# Editing a helical minibinder against RuvC

The target is the bacterial crossover junction endodeoxyribonuclease RuvC, an enzyme that cuts Holliday junctions during DNA recombination.

Target sequence: MGMPFPGFERRMLILGIDPGSSSTGFGLVRNDGRNLVHVHHAQVSLAAKKTTSQKLARLYAATMEILREFQPEQAAVEGIFYGHNVKSMIVLGQARGAAMVAVANYGLEIAEYPPSVVKQAVVGYGKATKEQVQQMVAVVLNQRKIAGEHAADALAVAICHHHHQQLRHWEAKVKPL

The site is a mostly helical surface near the C-terminus, mixing polar and hydrophobic side chains with exposed loop backbone. A 74-residue minibinder meets it with two helices.

Starting design: DLEAILEVIAEFLEQRIRIAEKGLRYFREQMDSPDEELRRLSAISVEEFSEYLEYEARPALRIVRRALRRVRRQ

The two are predicted to dock like this:
Amino acid sequence: MGMPFPGFERRMLILGIDPGSSSTGFGLVRNDGRNLVHVHHAQVSLAAKKTTSQKLARLYAATMEILREFQPEQAAVEGIFYGHNVKSMIVLGQARGAAMVAVANYGLEIAEYPPSVVKQAVVGYGKATKEQVQQMVAVVLNQRKIAGEHAADALAVAICHHHHQQLRHWEAKVKPL
Amino acid sequence: DLEAILEVIAEFLEQRIRIAEKGLRYFREQMDSPDEELRRLSAISVEEFSEYLEYEARPALRIVRRALRRVRRQ
């Protein structure tokens, strides 16, 4: 049973992903026509897996499970922060790659946002601490608390994507030069 | 078109103000939290959100709205 698609400004379900070296966060939000609404969040531990390939396979499978269950229209991930050591950056890149391939195989493009842009979207200004961002994710989504640091970060990315799409919509209303 | 540009800027500022006002309300409520670390974060956050609203976002929106009124009067 297919829904008629689309109108611009229709409700959009957005998946945010925070791929981590020991666990991965997923966050789902929807534009409810007036407000941004929490739909789901999850954190998947990779610590029980023995090898890198097993961890990446688990991450891919978990991402695909979320995609199939919730059928989001859009997906987003946070950009890499280059302050990490080389080993950490490689591991993060591998995790990101597994998640991004799952999204691509599902048939969605994935948007990337710099960490500073994600923070600004959630808090309203660009000089927020990580702790402020995590508290504000719950505030923005009208949740008492978001269990799991990676789930909260994934929701932050989804919030950021929603606001960026609003900016694109507003920009399109301005006549081209 | 100047009117359309000013309207977009106003909507952007209004969104940022709404987020900051939610944050300010939340952190003011958390000033009474039994969690000491949350109380400390909240005291800092109340000050920072208040300063952003008072010295940055609301003044910017007032300027944009004044410009909008001028443009709409022709």
């Amino acid at each position: 049973m297919g829904m008629p698609f689309p109108g611009f400004e229709r409700r959009m379900l957005i998946l945010g992903i925070d791929p981590g070296s020991s666990s991965t966060g997923f966050g789902l939000v929807r534009n409810d026509g007036r407000n941004l609404v929490h739909v789901h969040h999850a954190q998947v531990s990779l610590a029980a897996k023995k090898t890198t390939s097993q961890k990446l396979a688990r991450l891919y499978a978990a991402t695909m499970e979320i995609l199939r269950e919730f059928q989001p229209e859009q997906a987003a991930v946070e950009g890499i922060f280059y302050g990490h050591n080389v080993k950490s950056m490689i591991v993060l890149g591998q995790a990101r790659g597994a998640a991004m391939v799952a999204v691509a195989n599902y048939g969605l493009e994935i948007a990337e946002y710099p960490p500073s842009v994600v923070k600004q979207a959630v808090v309203g200004y660009g000089k927020a601490t990580k702790e402020q961002v995590q508290q504000m994710v719950a505030v923005v989504l009208n949740q008492r608390k978001i269990a799991g640091e990676h789930a909260a970060d994934a929701l932050a990315v989804a919030i950021c994507h929603h606001h960026h799409q609003q900016l694109r919509h507003w920009e399109a209303k301005v006549k081209p030069l | 078109d100047l009117e359309a540009i000013l309207e977009v800027i106003a909507e952007f500022l209004e969104q940022r103000i709404r987020i900051a006002e939610k944050g300010l309300r939340y952190f003011r409520e958390q000033m009474d939290s039994p969690d000491e670390e949350l109380r400390r974060l909240s005291a800092i956050s109340v000050e920072e959100f208040s300063e952003y609203l008072e010295y940055e976002a609301r003044p910017a929106l007032r300027i944009v709205r004044r410009a909008l009124r001028r443009v709409r009067r022709q």

Binder helix 1 runs past target Val174, Trp170, Leu167 and His163, then crosses Val123 and Gly124 to reach Gln135, Met136 and Val139. Helix 2 lies against target Tyr125, Glu131 and Gln132. Throughout, residues numbered above 100 are the target's, and the rest are the binder's.

Nothing here is measured in a lab: the structures are predicted, and each effect is judged from the computed interface. Every mutant is built on and compared with the working design, the best one so far.

## Mutant 1: Tyr26→Val

Tyr26, on helix 1, hydrogen-bonds to target Gln135 and rests against both Gln135 and Val139. Replacing it with valine is predicted to be deleterious, and the working design stays as it is. The mutant has no reliable modelled placement on the target. Valine probably lacks the reach and the polar group needed to engage Gln135.

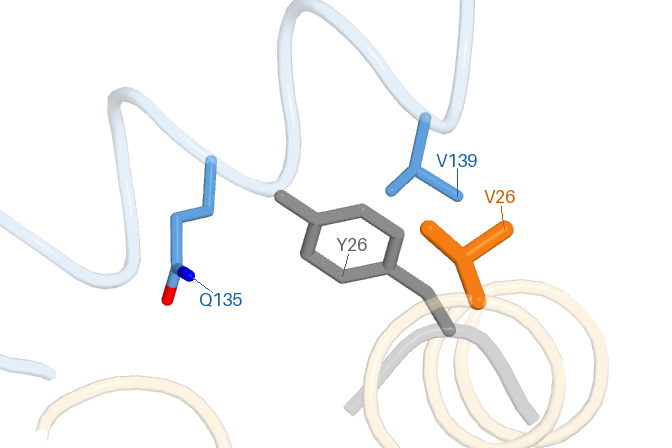
Tyr26→Val beside Gln135 and Val139, with the old side chain in gray, the new one in orange and target residues in blue. The close-ups each come from a single predicted structure, whose polar contacts are dashed; the discussion ignores those that don't recur across predictions.

## Mutant 2: Val8→Asp

Val8, early in helix 1, lies against target Trp170. The edit is predicted to destabilize the complex and is dropped. Asp8 only grazes Leu167, Arg168 and His169, while Ile5 loses Val174 and Glu11 loses both its hydrogen bond and its packing with Trp170. A carboxylate is likely a poor substitute for a hydrophobic side chain against the indole ring.

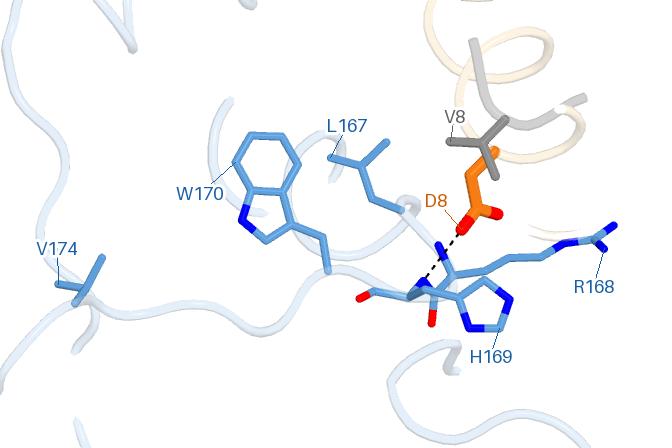
Val8→Asp with target Leu167, Arg168, His169, Trp170 and Val174.

## Mutant 3: Gln15→Thr and Tyr26→Leu

On helix 1, Gln15 touches target His163 and hydrogen-bonds to Gln166, while Tyr26 holds Gln135 and Val139. Together the edits are predicted to be strongly deleterious, and neither is kept. No dependable pose emerges. Leucine, like valine, cannot hydrogen-bond to Gln135, but its effect cannot be separated from that of the shorter threonine at position 15.

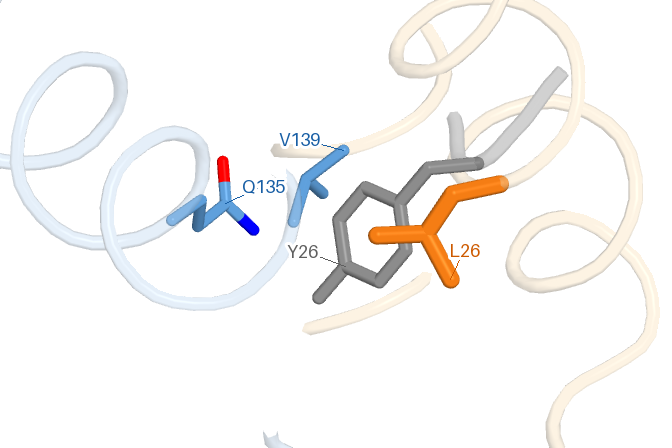
Tyr26→Leu with target Gln135 and Val139.

## Mutant 4: Ala4→Asp and Leu38→Arg

Ala4, near the start of helix 1, just brushes target Val174, and Leu38 on helix 2 leans on Gln135. The pair is predicted to destabilize the complex, so it is set aside. The binder's position becomes uncertain. Each edit puts a charge where a nonpolar side chain stood, and either could be responsible.

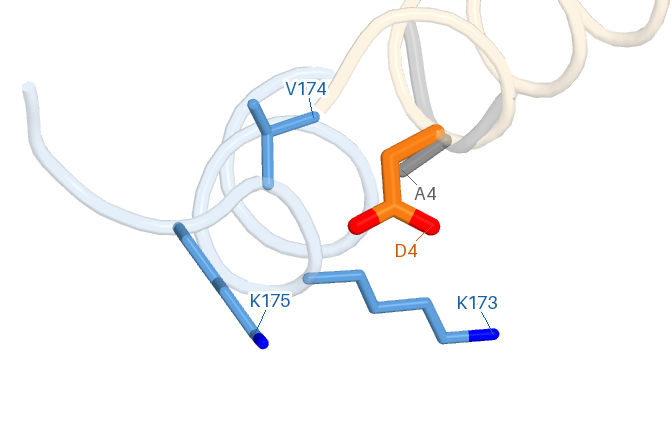
Ala4→Asp, laid onto the working design's pose, near target Lys173, Val174 and Lys175.

## Mutant 5: Arg16→Asn

Arg16, in the middle of helix 1, hydrogen-bonds to the backbone of target Gln120 and contacts Gln120 and Gly124. Asparagine is predicted to be neutral here, and the working design keeps its arginine. Asn16 still touches Gly124 but no longer reaches Gln120, which suggests that the long side chain and its backbone bond contribute little.

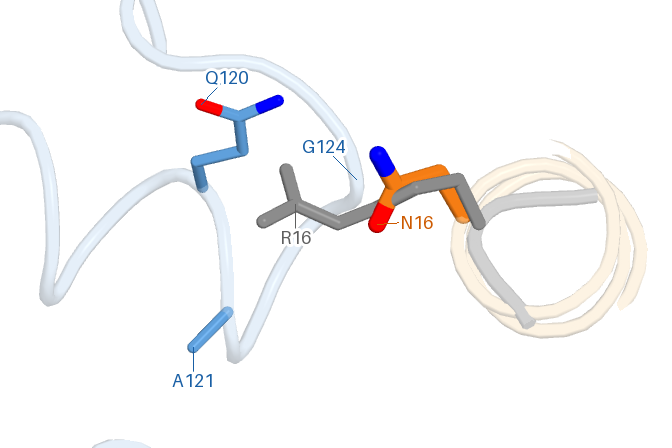
Arg16→Asn with target Gln120, Ala121 and Gly124.

## Mutant 6: Gly23→Gln

Gly23 on helix 1 makes only faint contact with target Met136 and Val139. A large destabilization of the complex is predicted, and glycine stays. The mutant cannot be placed with confidence. The helix probably passes so close to the target here that a glutamine side chain has no room.

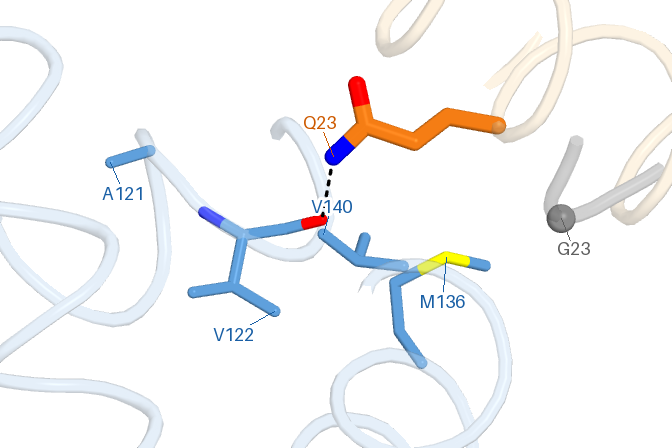
Gly23→Gln with target Ala121, Val122, Met136 and Val140.

## Mutant 7: Gln15→Trp

This edit puts a large aromatic ring in place of the glutamine that contacts target His163 and hydrogen-bonds to Gln166. The predicted effect is neutral, so it is not carried forward. Trp15 sits against His163 and Trp170, but the Gln166 bond is gone and Ile19 slips off Val123. The position seems to have room for a ring, with new packing roughly offsetting the losses.

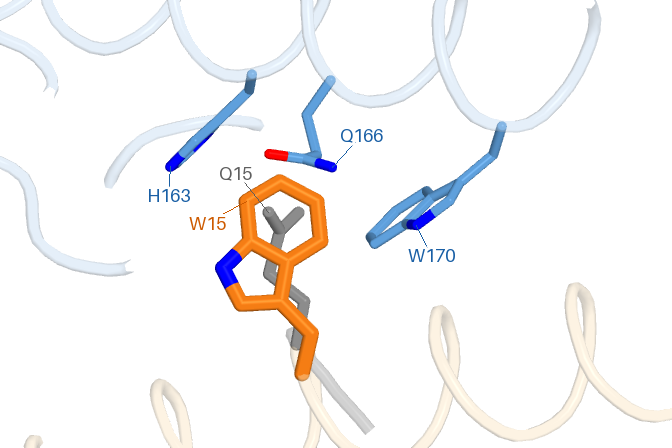
Gln15→Trp with target His163, Gln166 and Trp170.

## Mutant 8: Phe49→Ala

Phe49 on helix 2 covers a patch formed by target Val123, Tyr125 and Met136. Trimming it to alanine is predicted to be neutral, and the working design is unchanged. Ala49 hardly reaches Tyr125, Phe12 loses Leu167, and Glu48 loses its hydrogen bond to Tyr125, while Ile19 gains contact with Gly124. The contacts do not explain why so much lost packing costs so little.

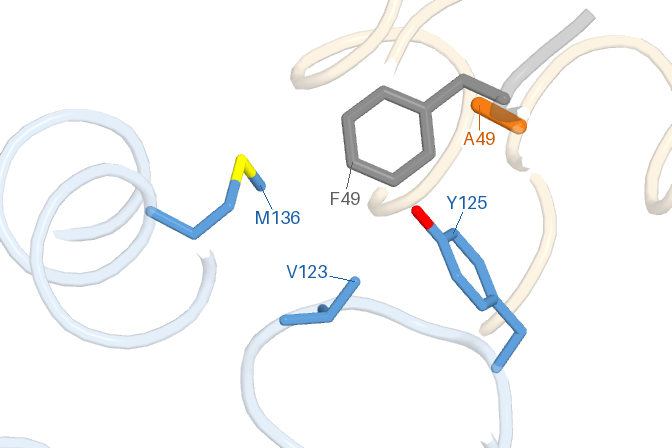
Phe49→Ala with target Val123, Tyr125 and Met136.

## Mutant 9: Leu38→Lys

Leu38, which rests on target Gln135, is now edited alone. Lysine is predicted to be deleterious and is discarded. As with the mutant carrying Arg38, there is no trustworthy pose. Both results are consistent with a long, positively charged side chain suiting this spot less well than leucine.

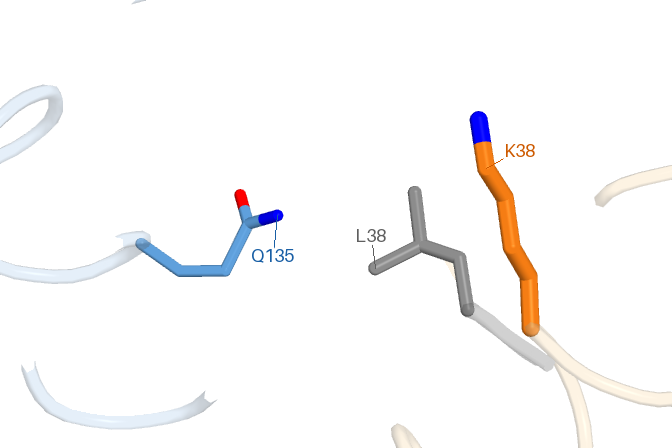
Leu38→Lys beside target Gln135.

## Mutant 10: Glu11→Ala

Glu11 on helix 1 lies along target Trp170 and hydrogen-bonds to it. The predicted stability of the complex is essentially unchanged, and Glu11 remains. Ala11 keeps the packing against Trp170 without the hydrogen bond, so that bond appears dispensable, perhaps because water can satisfy the same groups.

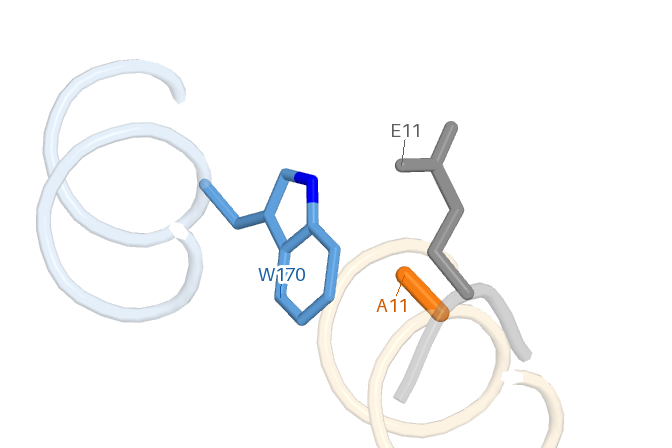
Glu11→Ala beside target Trp170.

## Mutant 11: Tyr26→Met and Phe27→Leu

These neighboring helix 1 rings both contact target Gln135, with Tyr26 also hydrogen-bonding to it and touching Val139, and Phe27 touching Met136. The double edit is predicted to destabilize the complex severely and is not adopted. The binder finds no convincing position. Aliphatic side chains may fail to reproduce the flat surfaces and the hydrogen bond, though the loss cannot be assigned to either edit alone.

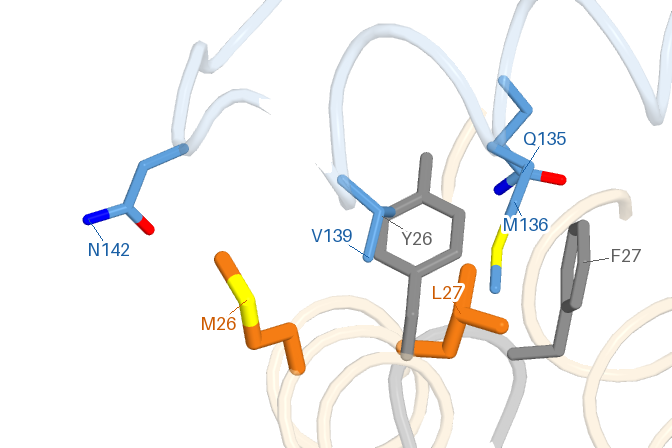
Tyr26→Met and Phe27→Leu with target Gln135, Met136, Val139 and Asn142.

## Mutant 12: Phe12→Asp

Phe12 on helix 1 sits against target Leu167. Aspartate is predicted to be strongly beneficial, and this mutant becomes the working design. Asp12 still contacts Leu167, and Val8 now meets Glu171. Meanwhile, Ile5 leaves Val174, and the hydrogen bonds from Glu11 to Trp170 and from Arg16 to the Gln120 backbone disappear. These contacts do not readily explain so large a gain. One possibility is that a smaller side chain lets helix 1 settle better against the target.

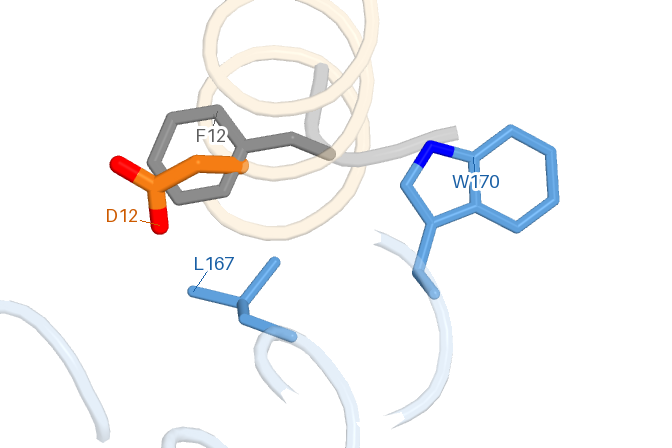
Phe12→Asp with target Leu167 and Trp170.

## Mutant 13: Ser45→Thr

Ser45 on helix 2 hydrogen-bonds to target Gln132. Adding a methyl group is predicted to be deleterious, so the working design retains serine. Thr45 keeps the bond and adds packing on Gln132, and Lys22 gains a hydrogen bond to Asn142. The contacts give no reason for the decline, although a β-branched side chain may fit this helical position less comfortably.

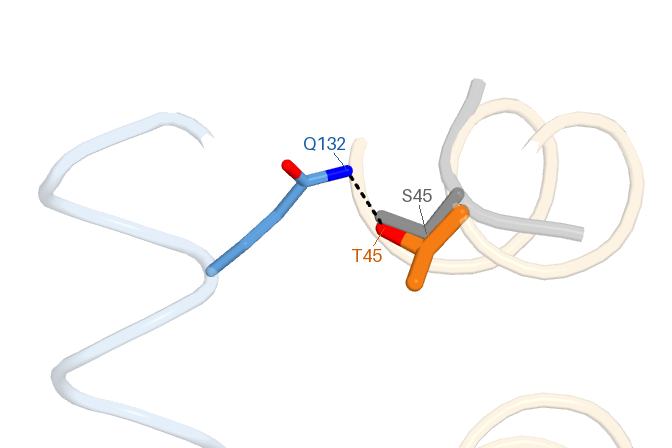
Ser45→Thr beside target Gln132.

## Mutant 14: Gln15→His

In the working design, Gln15 rests against target His163. With histidine there, the complex is predicted to be more stable, and the edit joins Asp12 in the working design. His15 keeps the His163 contact and hydrogen-bonds to the backbone of Ala121. Tryptophan gave no gain in the earlier background, so the advantage probably comes from a compact ring with a well-placed nitrogen.

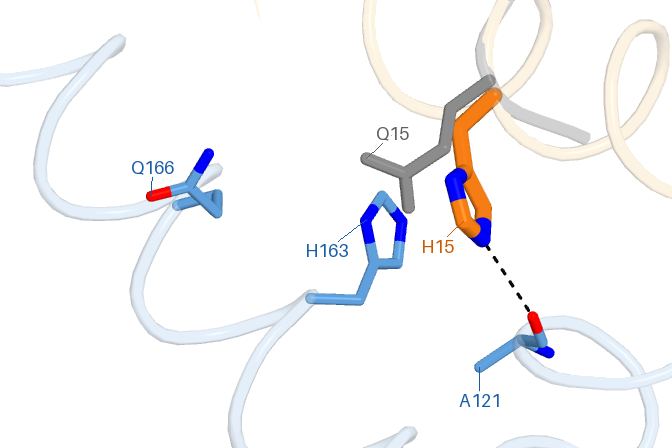
Gln15→His with target Ala121, His163 and Gln166.

## Mutant 15: Glu48→Asp and Tyr52→Phe

On helix 2, Glu48 hydrogen-bonds to target Tyr125 and Gln132. Tyr52 lies over Gly124 and Tyr125 and hydrogen-bonds to the Gly124 backbone. The pair is predicted to be beneficial, and both edits are carried forward. Asp48 keeps only the Gln132 bond, and Phe52 keeps the packing without the hydroxyl's bond. Tyr26 and Leu41 gain packing on Gln135. The shorter side chains may let the binder sit closer, but neither edit can be credited separately.

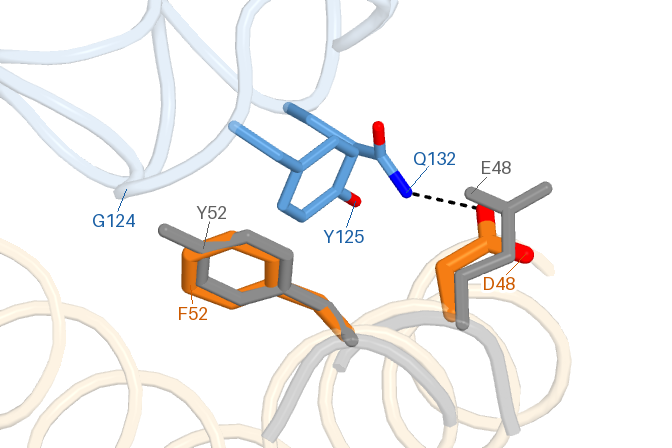
Glu48→Asp and Tyr52→Phe with target Gly124, Tyr125 and Gln132.

## Mutant 16: Tyr26→His

Tyr26 still hydrogen-bonds to target Gln135 and contacts Gln135 and Val139. Histidine is predicted to be neutral, which leaves tyrosine in the working design. His26 preserves the Gln135 bond and the Val139 contact. Gln30 gains a bond to Gln135, while Lys22 loses Val139. Since the mutants with valine, leucine or methionine here all fared worse, a ring able to hydrogen-bond seems to be what matters, though the last two came with other edits.

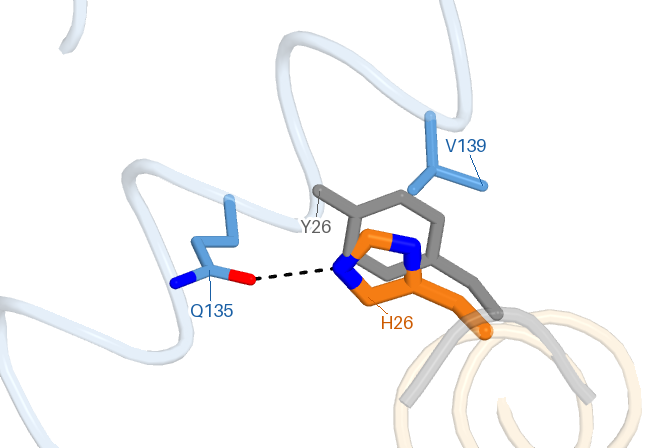
Tyr26→His with target Gln135 and Val139.

## Mutant 17: Ala20→Pro and Ile44→Tyr

Ala20 on helix 1 skims target Val123, and Ile44 on helix 2 lightly touches Gln132. The combination is predicted to be strongly deleterious and is not kept. Pro20 only grazes Val123 and Gly124, while Tyr44 hydrogen-bonds to Thr129 and lies against Gln132. Helix 1 gains contacts with Val174, Trp170 and the Val139 backbone, but Glu11 loses Leu167, and His15 and Arg16 lose their backbone bonds to Ala121 and Gly124. Proline may distort the helix, although Tyr44 could share the blame.

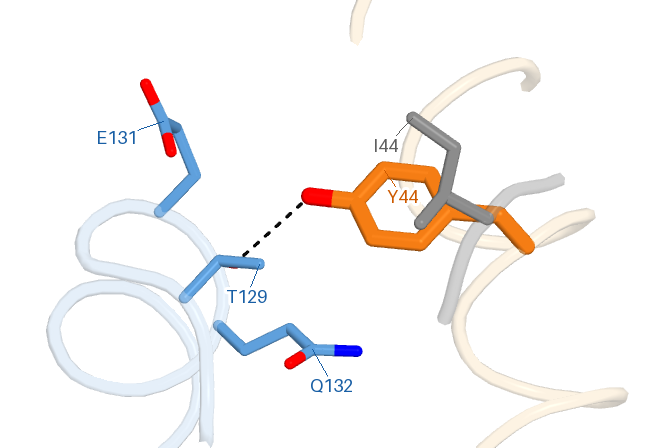
Ile44→Tyr with target Thr129, Glu131 and Gln132.

## What the predictions favor against RuvC

The best design is mutant 15, carrying Phe12→Asp, Gln15→His, Glu48→Asp and Tyr52→Phe. Its interface is modelled with confidence, and its complex is predicted to be far more stable than the starting one.

Final design: DLEAILEVIAEDLEHRIRIAEKGLRYFREQMDSPDEELRRLSAISVEDFSEFLEYEARPALRIVRRALRRVRRQ

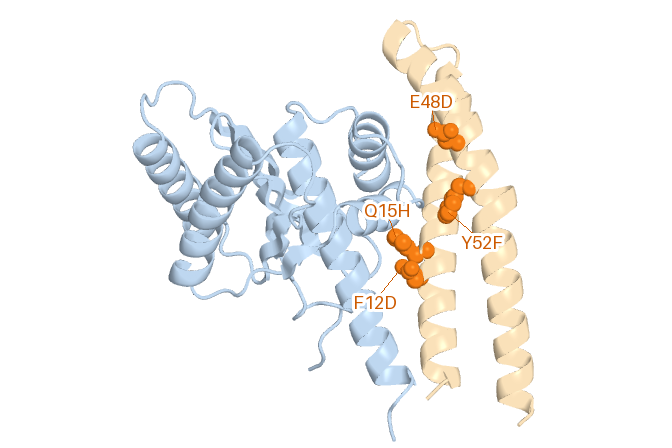
The whole final complex, with the target in pale blue, the binder in pale orange and side chains that differ from the start as orange spheres.

On helix 1, the predictions favor aspartate over phenylalanine at position 12, where in the final model it touches target Leu167 and hydrogen-bonds to His163. They favor histidine at 15, reaching the Ala121 backbone, and a small hydrophobic side chain at 8. Near target Gln135, Met136 and Val139, they favor glycine at 23 and a hydrogen-bonding ring, tyrosine or histidine, at 26. Phe27 sits alongside but is never edited alone.

On helix 2, they favor leucine at 38, serine at 45 facing target Gln132, and Asp48 together with Phe52, which contact Gln132 and the Gly124–Tyr125 loop respectively. Positions 11, 16 and 49 touch the target but each tolerates a smaller side chain in the starting design.

The predictions argue against aspartate at 8, bulk at 23, aliphatic side chains at 26, positive charge at 38, threonine at 45, and the combination of Pro20 with Tyr44. At this site, extra hydrogen bonds alone do not ensure a better predicted complex.